# Mutating a minibinder against a bacterial DUF192 domain-containing protein

Target sequence: MKLINKTSGKVLVENLEVADSFFTRMKGLLGRNNLPEGEGLHIIPCNDIHTFFMKFEFDAIFIDKKNIIRGLVENMQPGKVKFCFPAHSVIELCKGSISKTDTRLGDEVQFIIKS

Starting binder: MKEEIRRLFRAIDEAVEEARREVEDELSPEEWERAAGRMRAILSMLVLSNYDPEEVRAAVPDDPEVQALADAYDAGDEERLERIAEARGGSYPN

Here is the predicted structure of the unmutated complex.
């Protein structure tokens, strides 16, 4: 599955994984040593994130049920918590992705199923 | 080990409170308590997955929520852990 910033036309994530069970949502990216460029994790439902026990930094995008970006966190620091209560889900992706794609609050994202 | 775990719980509480300041005007006190409680339950379970549950119990003996999570963790009861974490956070708006 690919994620595109539909507003800008830029690709946010080439290969998007999904975490949609209680334990996969809780786990997130924990246990990994990195997130390769072009990789990302869609955590749903979810309106908060944390970085306790994380081994690397990442960017996070909070979206609502209409795929509108309601929150952005660039270069999420260790030992932090963030909430975005309007959000329905979170995309965790490589640090620098928000800046590289000029992604802004209010942008719309689009999920594209690869065949 | 107990001191490392105590420092971790203090860091968790500090991080949750810092996050509160970012959303302070968006939630009622009751809404905040539910959201904070859920996050703390999730982070407590992560501590239990990274440390010996007996050391966690000993580090925070007066924390009934952590003791309950440790009990469920010792029993290997994944369904109970999920129920505790979701009940601790309360319901999100429906």
């Amino acid at each position: 599955m690919k994620l595109i910033n539909k507003t800008s036309g830029k690709v946010l994530v080439e290969n998007l994984e999904v975490a949609d069970s209680f334990f996969t949502r809780m786990k997130g990216l924990l246990g990994r040593n990195n997130l390769p460029e072009g990789e990302g994790l869609h955590i749903i439902p979810c309106n908060d994130i944390h970085t306790f026990f994380m081994k690397f930094e990442f960017d996070a995008i909070f979206i609502d049920k209409k795929n509108i970006i309601r929150g952005l966190v660039e270069n999420m620091q260790p030992g932090k918590v963030k909430f975005c209560f309007p959000a329905h889900s979170v995309i965790e992706l490589c640090k620098g992705s928000i800046s590289k794609t000029d992604t802004r609050l209010g942008d719309e994202v689009q999920f594209i199923i690869k065949s | 080990m107990k001191e490392e775990i105590r420092r971790l719980f203090r860091a968790i509480d500090e991080a949750v409170e810092e996050a509160r300041r970012e959303v302070e005007d968006e939630l009622s006190p009751e809404e905040w308590e539910r959201a904070a409680g859920r996050m703390r339950a999730i982070l407590s379970m992560l501590v239990l997955s990274n440390y010996d549950p007996e050391e966690v119990r000993a580090a925070v003996p007066d924390d009934p929520e952590v003791q309950a999570l440790a009990d469920a963790y010792d029993a290997g009861d994944e369904e109970r852990l999920e129920r505790i974490a979701e009940a601790r956070g309360g319901s999100y708006p429906n």

All structures and binding outcomes here are model predictions, and experiments might show something different.

## 1. Ala35Met, Ile42Thr and Leu43Ile

Against the reference (the best design so far, here the starting binder), this candidate is predicted to lose on affinity. On helix 2, Met35 meets the target's Phe83, where alanine met Phe85. Thr42 stays against target Met26 and Ile43 against His50 and Phe52, while binder Arg38 gains a hydrogen bond to target Asn47. Two new β-branched residues may suit the helix poorly, but no single mutation can be blamed.

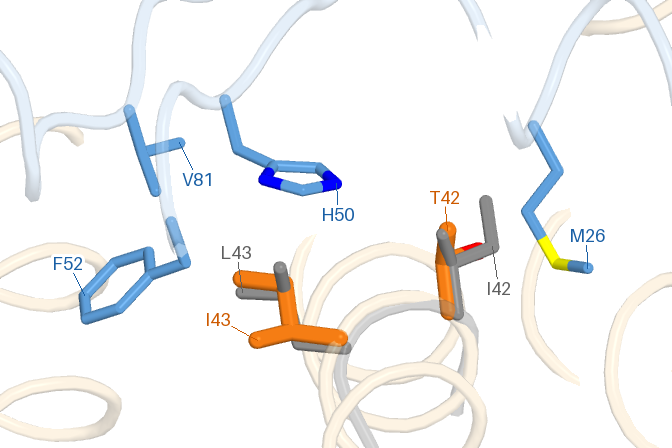
Leu43Ile and Ile42Thr with target Met26, His50, Phe52 and Val81, showing old side chains in gray, new ones in orange and target residues in blue. Here and below, any dashes link polar atoms that lie close in one sampled model; the discussion ignores those that don't recur across predictions.

## 2. Leu43Tyr, Asn50Gly and Glu78Tyr

Relative to the reference, these mutations seem to strongly disfavor complex formation in the model. The original residues touch the target's His50 and Phe52 (Leu43), Phe53 (Asn50) and Phe23 (Glu78). The candidate cannot be placed reliably, so its contacts are unknown. Tyrosine might crowd position 43, and glycine might loosen helix 2.

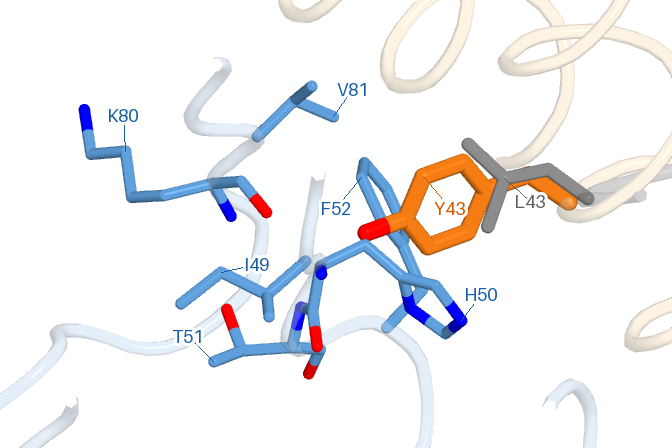
Leu43Tyr, with the variant laid onto the earlier design's pose, near target His50, Phe52 and Val81.

## 3. Glu82Arg

Under Glu82Arg, predicted affinity holds about steady. Both side chains lie against the target's Phe22 from helix 5, and binder Glu86 now joins in. Since reversing the charge matters so little, the contact probably uses the aliphatic stem that both residues share. The reference is unchanged.

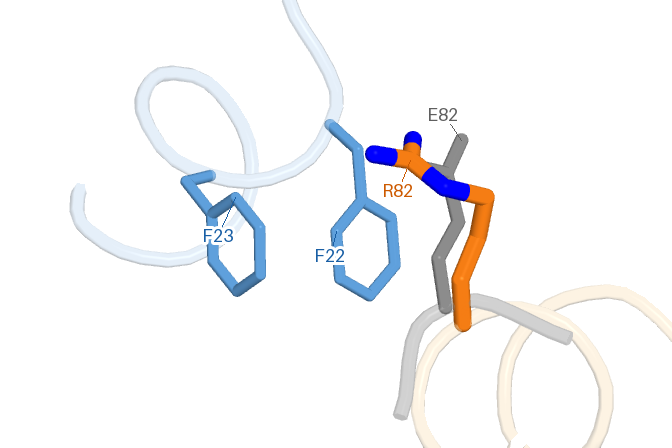
Glu82Arg beside target Phe22 and Phe23.

## 4. Ala19Trp, Ala35Met and Glu86Met

Against the reference, this candidate loses heavily on predicted affinity. Before mutation, Ala19 on helix 1 sits against the target's Val81 and Phe83, Ala35 meets Phe85, and Glu86 only grazes Phe22. No trustworthy arrangement of the new complex emerges. Replacing two interface alanines with large residues may hold the surfaces apart, though their effects cannot be separated.

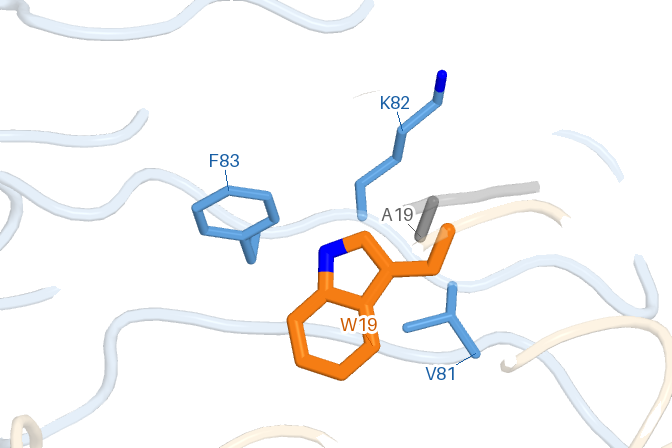
Ala19Trp with target Val81, Lys82 and Phe83.

## 5. Ile42His

Relative to the reference, Ile42His is predicted to strongly disfavor complex formation. Isoleucine on helix 2 rests against the target's Met26; histidine keeps that contact and adds a hydrogen bond to the Met26 backbone. The new bond apparently does not repay the cost of putting a polar ring against methionine. A preference for aliphatic packing would also fit the loss seen with Thr42 in candidate 1.

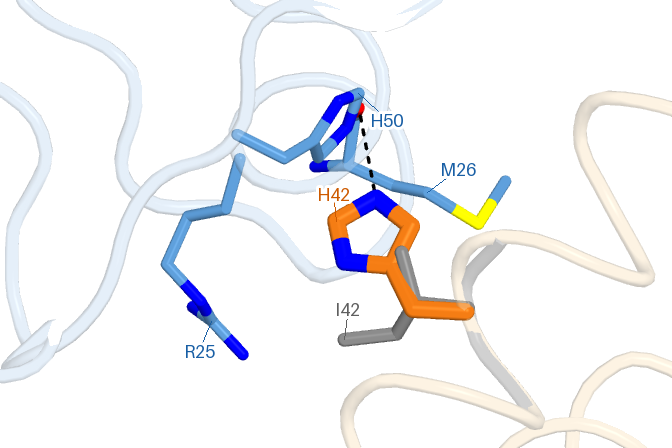
Ile42His among target Arg25, Met26 and His50.

## 6. Trp32Phe, Ala35Met and Met45Ser

Under these helix 2 mutations, predicted affinity falls sharply. In the reference, Trp32 covers the target's Phe83, Ala35 touches Phe85, and Met45 reaches Phe22 and Met26. The candidate's position on the target is too uncertain to interpret. Shrinking residues 32 and 45 plausibly removes hydrophobic surface from two patches at once. Ala35Met has now appeared in three losing candidates, but never alone.

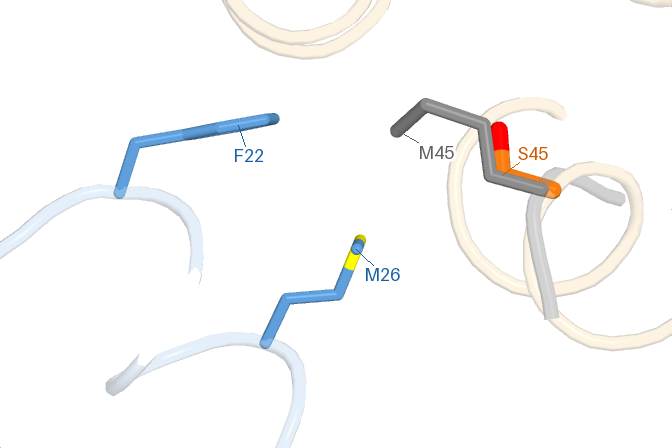
Met45Ser, with the variant laid onto the earlier design's pose, beside target Phe22 and Met26.

## 7. Ala19Met, Asn50Ser and Tyr51Leu

Against the reference, this candidate is predicted to lose by a wide margin on affinity. Ala19 faces the target's Val81 and Phe83, while Asn50 and Tyr51, where helix 2 gives way to a loop, both touch Phe53. The model finds no dependable binding mode for the mutant. Crowding at 19, poorer cover of Phe53, or both could be responsible.

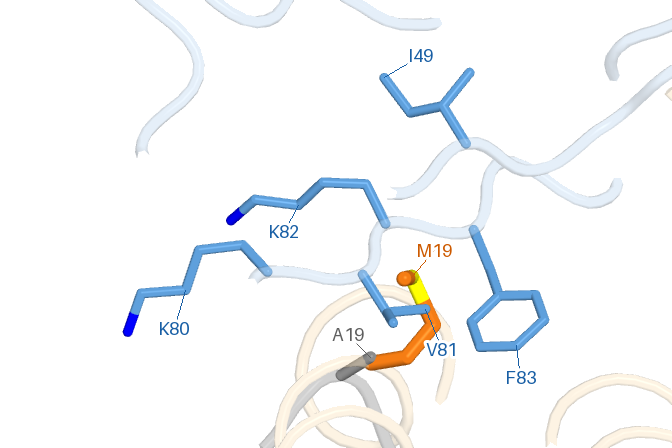
Ala19Met, with the variant laid onto the earlier design's pose, near target Val81, Lys82 and Phe83.

## 8. Leu27Val

Relative to the reference, Leu27Val is predicted to favor complex formation. Residue 27, in the loop between helices 1 and 2, contacts the target's Phe85 as either leucine or valine. With valine, binder Trp32 reaches that ring as well, which suggests that the shorter side chain lets its neighbors close in. This candidate becomes the reference.

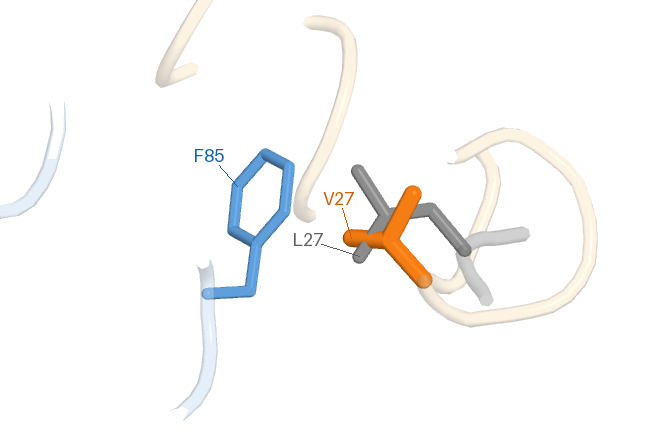
Leu27Val next to target Phe85.

## 9. Pro93Ser

Under Pro93Ser, computed affinity is essentially unchanged. Proline in the binder's C-terminal tail touches the target's Pro45, whereas serine has no lasting partner. That contact appears to contribute little, and the reference keeps Pro93.

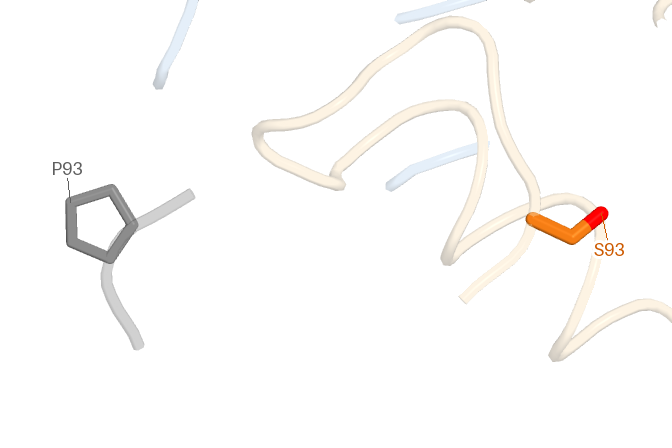
Pro93Ser, with the old binder laid onto the new pose and no target residue close enough to be drawn.

## 10. Met39Lys, Met45Ile and Glu65Val

Against the reference, this candidate wins on predicted affinity. On helix 2, Lys39 keeps methionine's contacts with the target's Asp48, Val81 and Phe83, gives up His50, and forms a salt bridge with Asp48. Lysine suits such a mixed site, with a hydrocarbon stem for the nonpolar residues and an amine for the carboxylate.

Ile45 touches target Phe22 and Met26, where the reference's methionine touches only Met26. Nearby, binder Ile42 gains Phe22 and binder Leu46 gains Met26. Residue 65, on helix 4, makes no persistent target contact in either form. The salt bridge and the fuller packing are both plausible causes, but neither is isolated. All three mutations pass into the new reference.

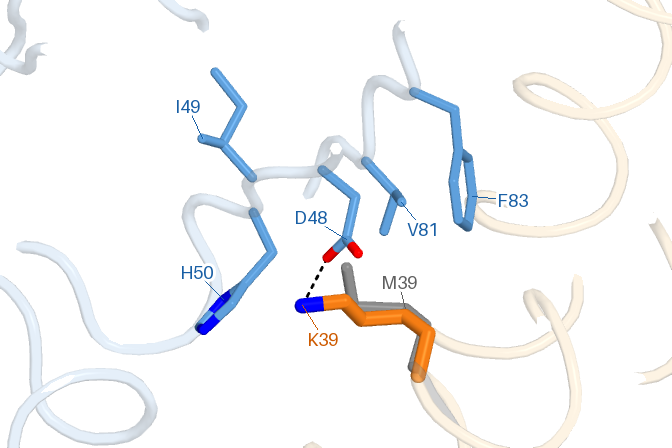
Met39Lys with target Asp48, His50, Val81 and Phe83.

## 11. Val27Leu

Relative to the reference, Val27Leu seems to disfavor complex formation in the model. The restored leucine still touches the target's Phe85, but binder Ala35 loses its contact with target Phe83. Valine thus comes out ahead in two backgrounds, probably because it lets the start of helix 2 settle against these rings. Val27 stays.

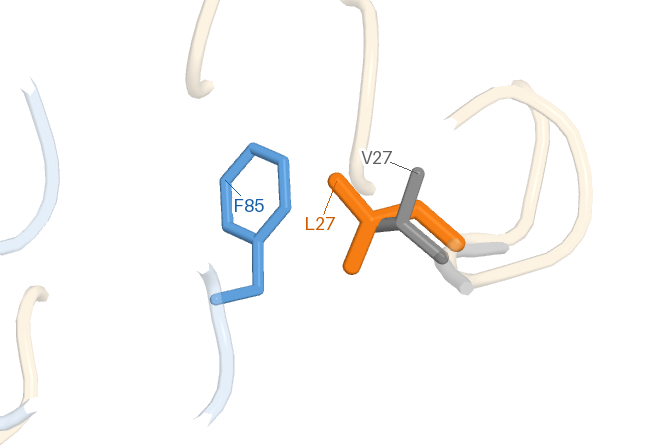
Val27Leu beside target Phe85.

## 12. Ala15Glu, Tyr92Val and Asn94Asp

Under these mutations, predicted affinity goes down. On helix 1, Glu15 keeps alanine's contacts with the target's Phe52 and Lys80, adds Val81, and forms a salt bridge with Lys80. However, binder Glu18 loses its own bridge to that lysine, so one pairing replaces another.

The tail also lets go. Tyr92 lies against target Pro45 and Cys46, and Asn94 touches Lys65 and makes backbone hydrogen bonds with Lys65 and His88, but neither Val92 nor Asp94 holds a stable contact. The loss could come from the tail, from a carboxylate beside Phe52, or from both.

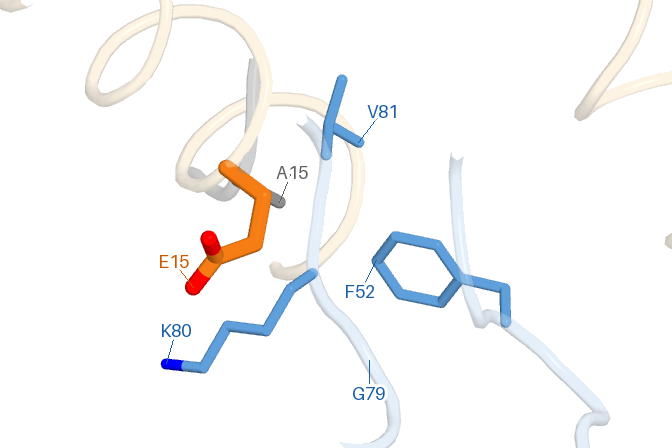
Ala15Glu among target Phe52, Gly79, Lys80 and Val81.

## 13. Tyr51Phe

Against the reference, Tyr51Phe ties on predicted affinity. Tyrosine in this loop leans on the target's Phe53, while phenylalanine only brushes it. Neither the hydroxyl nor the closer contact seems to matter much, perhaps because binder Leu8, Leu46, Val47 and Asn50 also surround that ring. Tyr51 is retained.

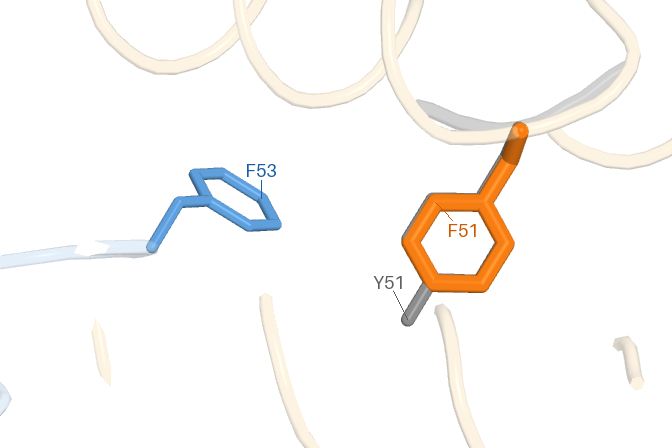
Tyr51Phe next to target Phe53.

## 14. Ala19Met

Relative to the reference, Ala19Met alone is predicted to strongly disfavor complex formation. Methionine keeps alanine's contacts with the target's Val81 and Phe83 and extends to Lys82, so the contacts look richer despite the loss. Most likely helix 1 runs so close to this target strand that only a small side chain fits well. That could also account for candidates 4 and 7, which carried tryptophan and methionine here.

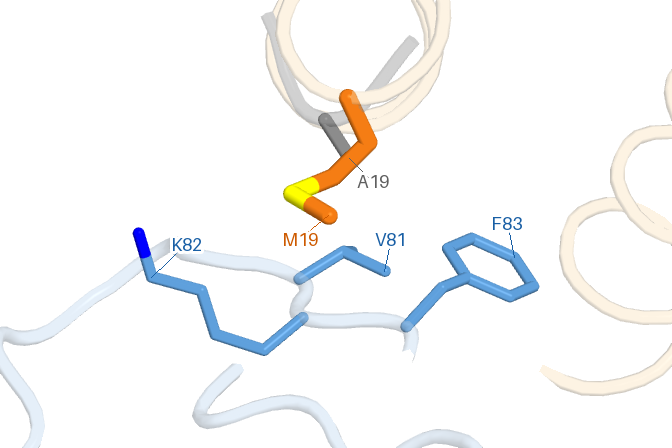
Ala19Met against target Val81, Lys82 and Phe83.

## 15. Glu78Gly

Under Glu78Gly, modelled affinity holds about steady. Glutamate on helix 5 lies against the target's Phe23, and glycine leaves only a glancing contact. Removing the whole side chain costs so little that this contact is probably peripheral. The reference keeps Glu78.

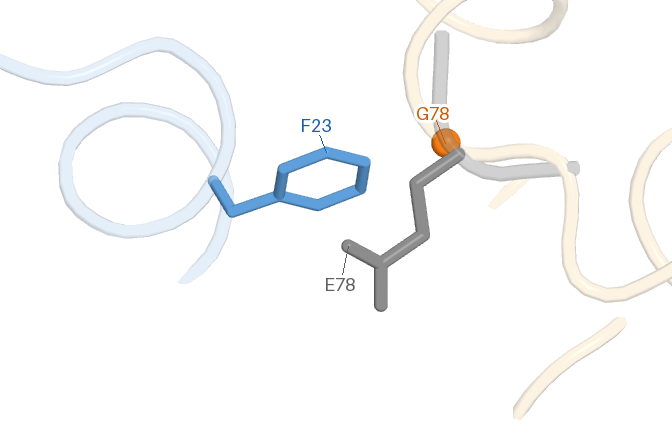
Glu78Gly beside target Phe23.

## 16. Tyr92Trp

Against the reference, Tyr92Trp is predicted to tie on affinity. The larger ring preserves the tail's contacts with the target's Pro45 and Cys46 and also reaches Asn47. Either aromatic residue seems able to cover this loop, which the valine in candidate 12 did not, but the extra reach brings no clear gain. Tyr92 remains.

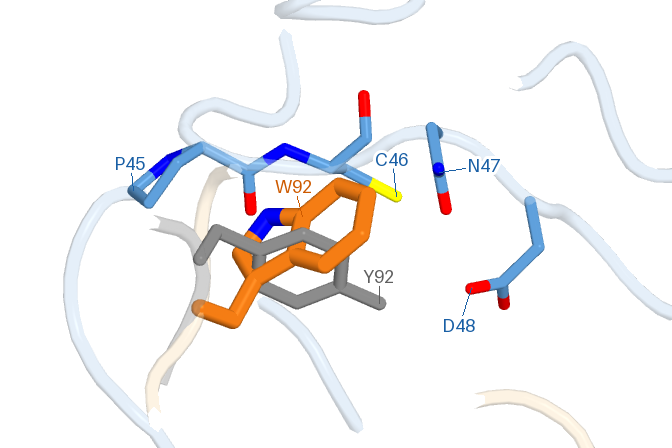
Tyr92Trp along target Pro45, Cys46, Asn47 and Asp48.

## 17. Ala11Gly

Relative to the reference, Ala11Gly appears to leave predicted complex formation unaffected. Both residues only skim the target's Phe52 from helix 1, so the methyl group probably adds little. Glycine generally destabilizes helices, but no penalty is evident here. The mutation is not carried forward.

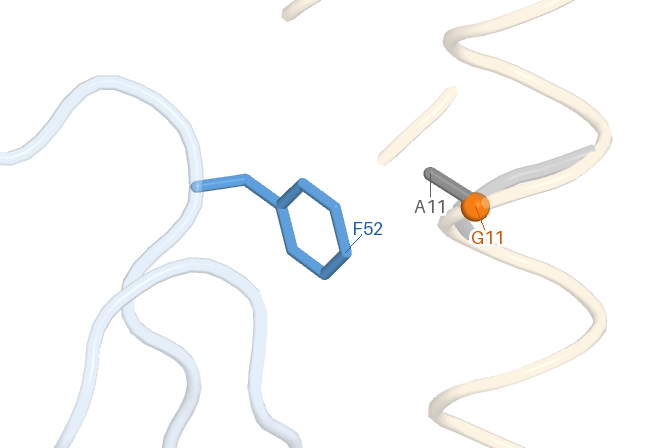
Ala11Gly near target Phe52.

## 18. Leu43Gln

Under Leu43Gln, predicted affinity drops. Leucine spans the target's His50 and Phe52, whereas glutamine touches and hydrogen-bonds to His50 but loses Phe52. Covering the phenylalanine seems to be worth more than the polar bond. Isoleucine and tyrosine also appeared here in losing candidates, so leucine's shape may matter too, although both came with other mutations.

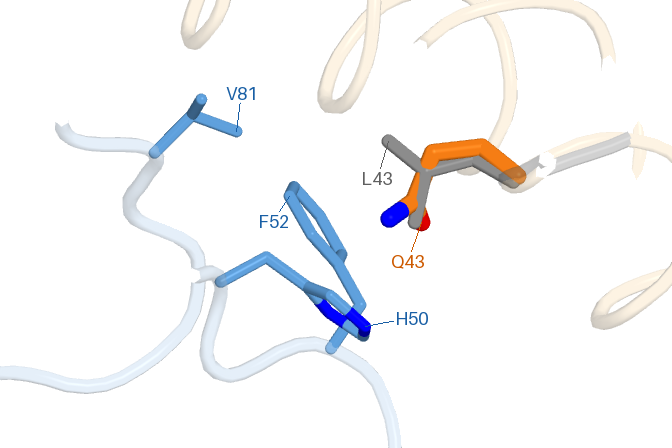
Leu43Gln with target His50, Phe52 and Val81.

## 19. Ala85Phe

Against the reference, Ala85Phe loses on predicted affinity. The binder's new phenylalanine on helix 5 touches the target's Phe22, as alanine does. Meanwhile, binder Ile42 loses Phe22 and binder Leu46 loses target Met26, both contacts gained in candidate 10. The bulky ring probably pushes this target helix away from helix 2, and Ala85 is kept.

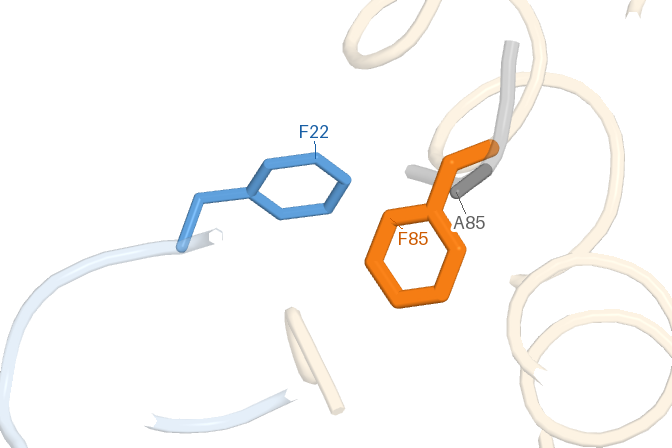
Ala85Phe against target Phe22.

## What this target wants from a binder

The best design is candidate 10, which carries Leu27Val, Met39Lys, Met45Ile and Glu65Val. It is predicted to bind better than the starting design, with a confidently modelled interface.

Final binder: MKEEIRRLFRAIDEAVEEARREVEDEVSPEEWERAAGRKRAILSILVLSNYDPEEVRAAVPDDPVVQALADAYDAGDEERLERIAEARGGSYPN

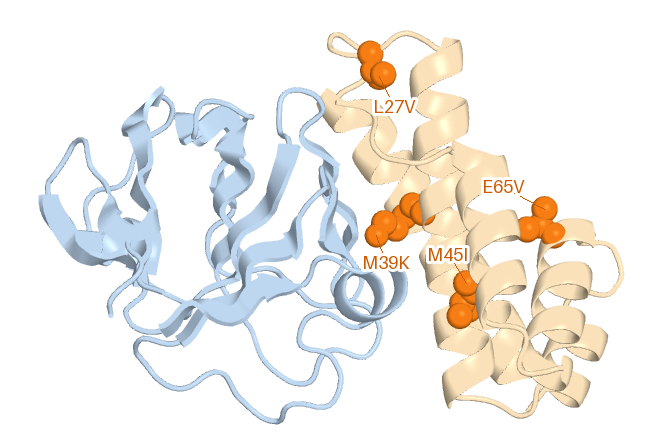
The whole final complex, with the target in pale blue, the binder in pale orange and side chains that differ from the start as orange spheres.

The predictions favor close hydrophobic packing over three target patches. Phe52 and Phe53 take aliphatic side chains from binder Leu8, Ile12, Leu43, Leu46 and Val47. Val81, Phe83 and Phe85 are covered by binder Ala19, Val23, Val27, Trp32 and Ala35, with alanine preferred to methionine at 19 and valine to leucine at 27. The helical patch of Phe22 and Met26 takes binder Ile42, Ile45 and Leu46, with a small residue at 85.

Charged residues in the favored design have opposite charges to meet: binder Glu18 pairs with target Lys80, Glu22 with Lys82, and Lys39 with Asp48, though none was tested alone. Binder Arg38 ends up near target Arg25, a possible repulsion. In the tail, an aromatic residue at 92 and asparagine at 94 maintain contact with the target, while binder positions 11, 51, 78, 82 and 93 each tolerate the single substitution tried.

The predictions argue against adding bulk at binder positions 19 and 85, and against trading aliphatic side chains at 42 and 43 for polar ones, even when a new hydrogen bond forms.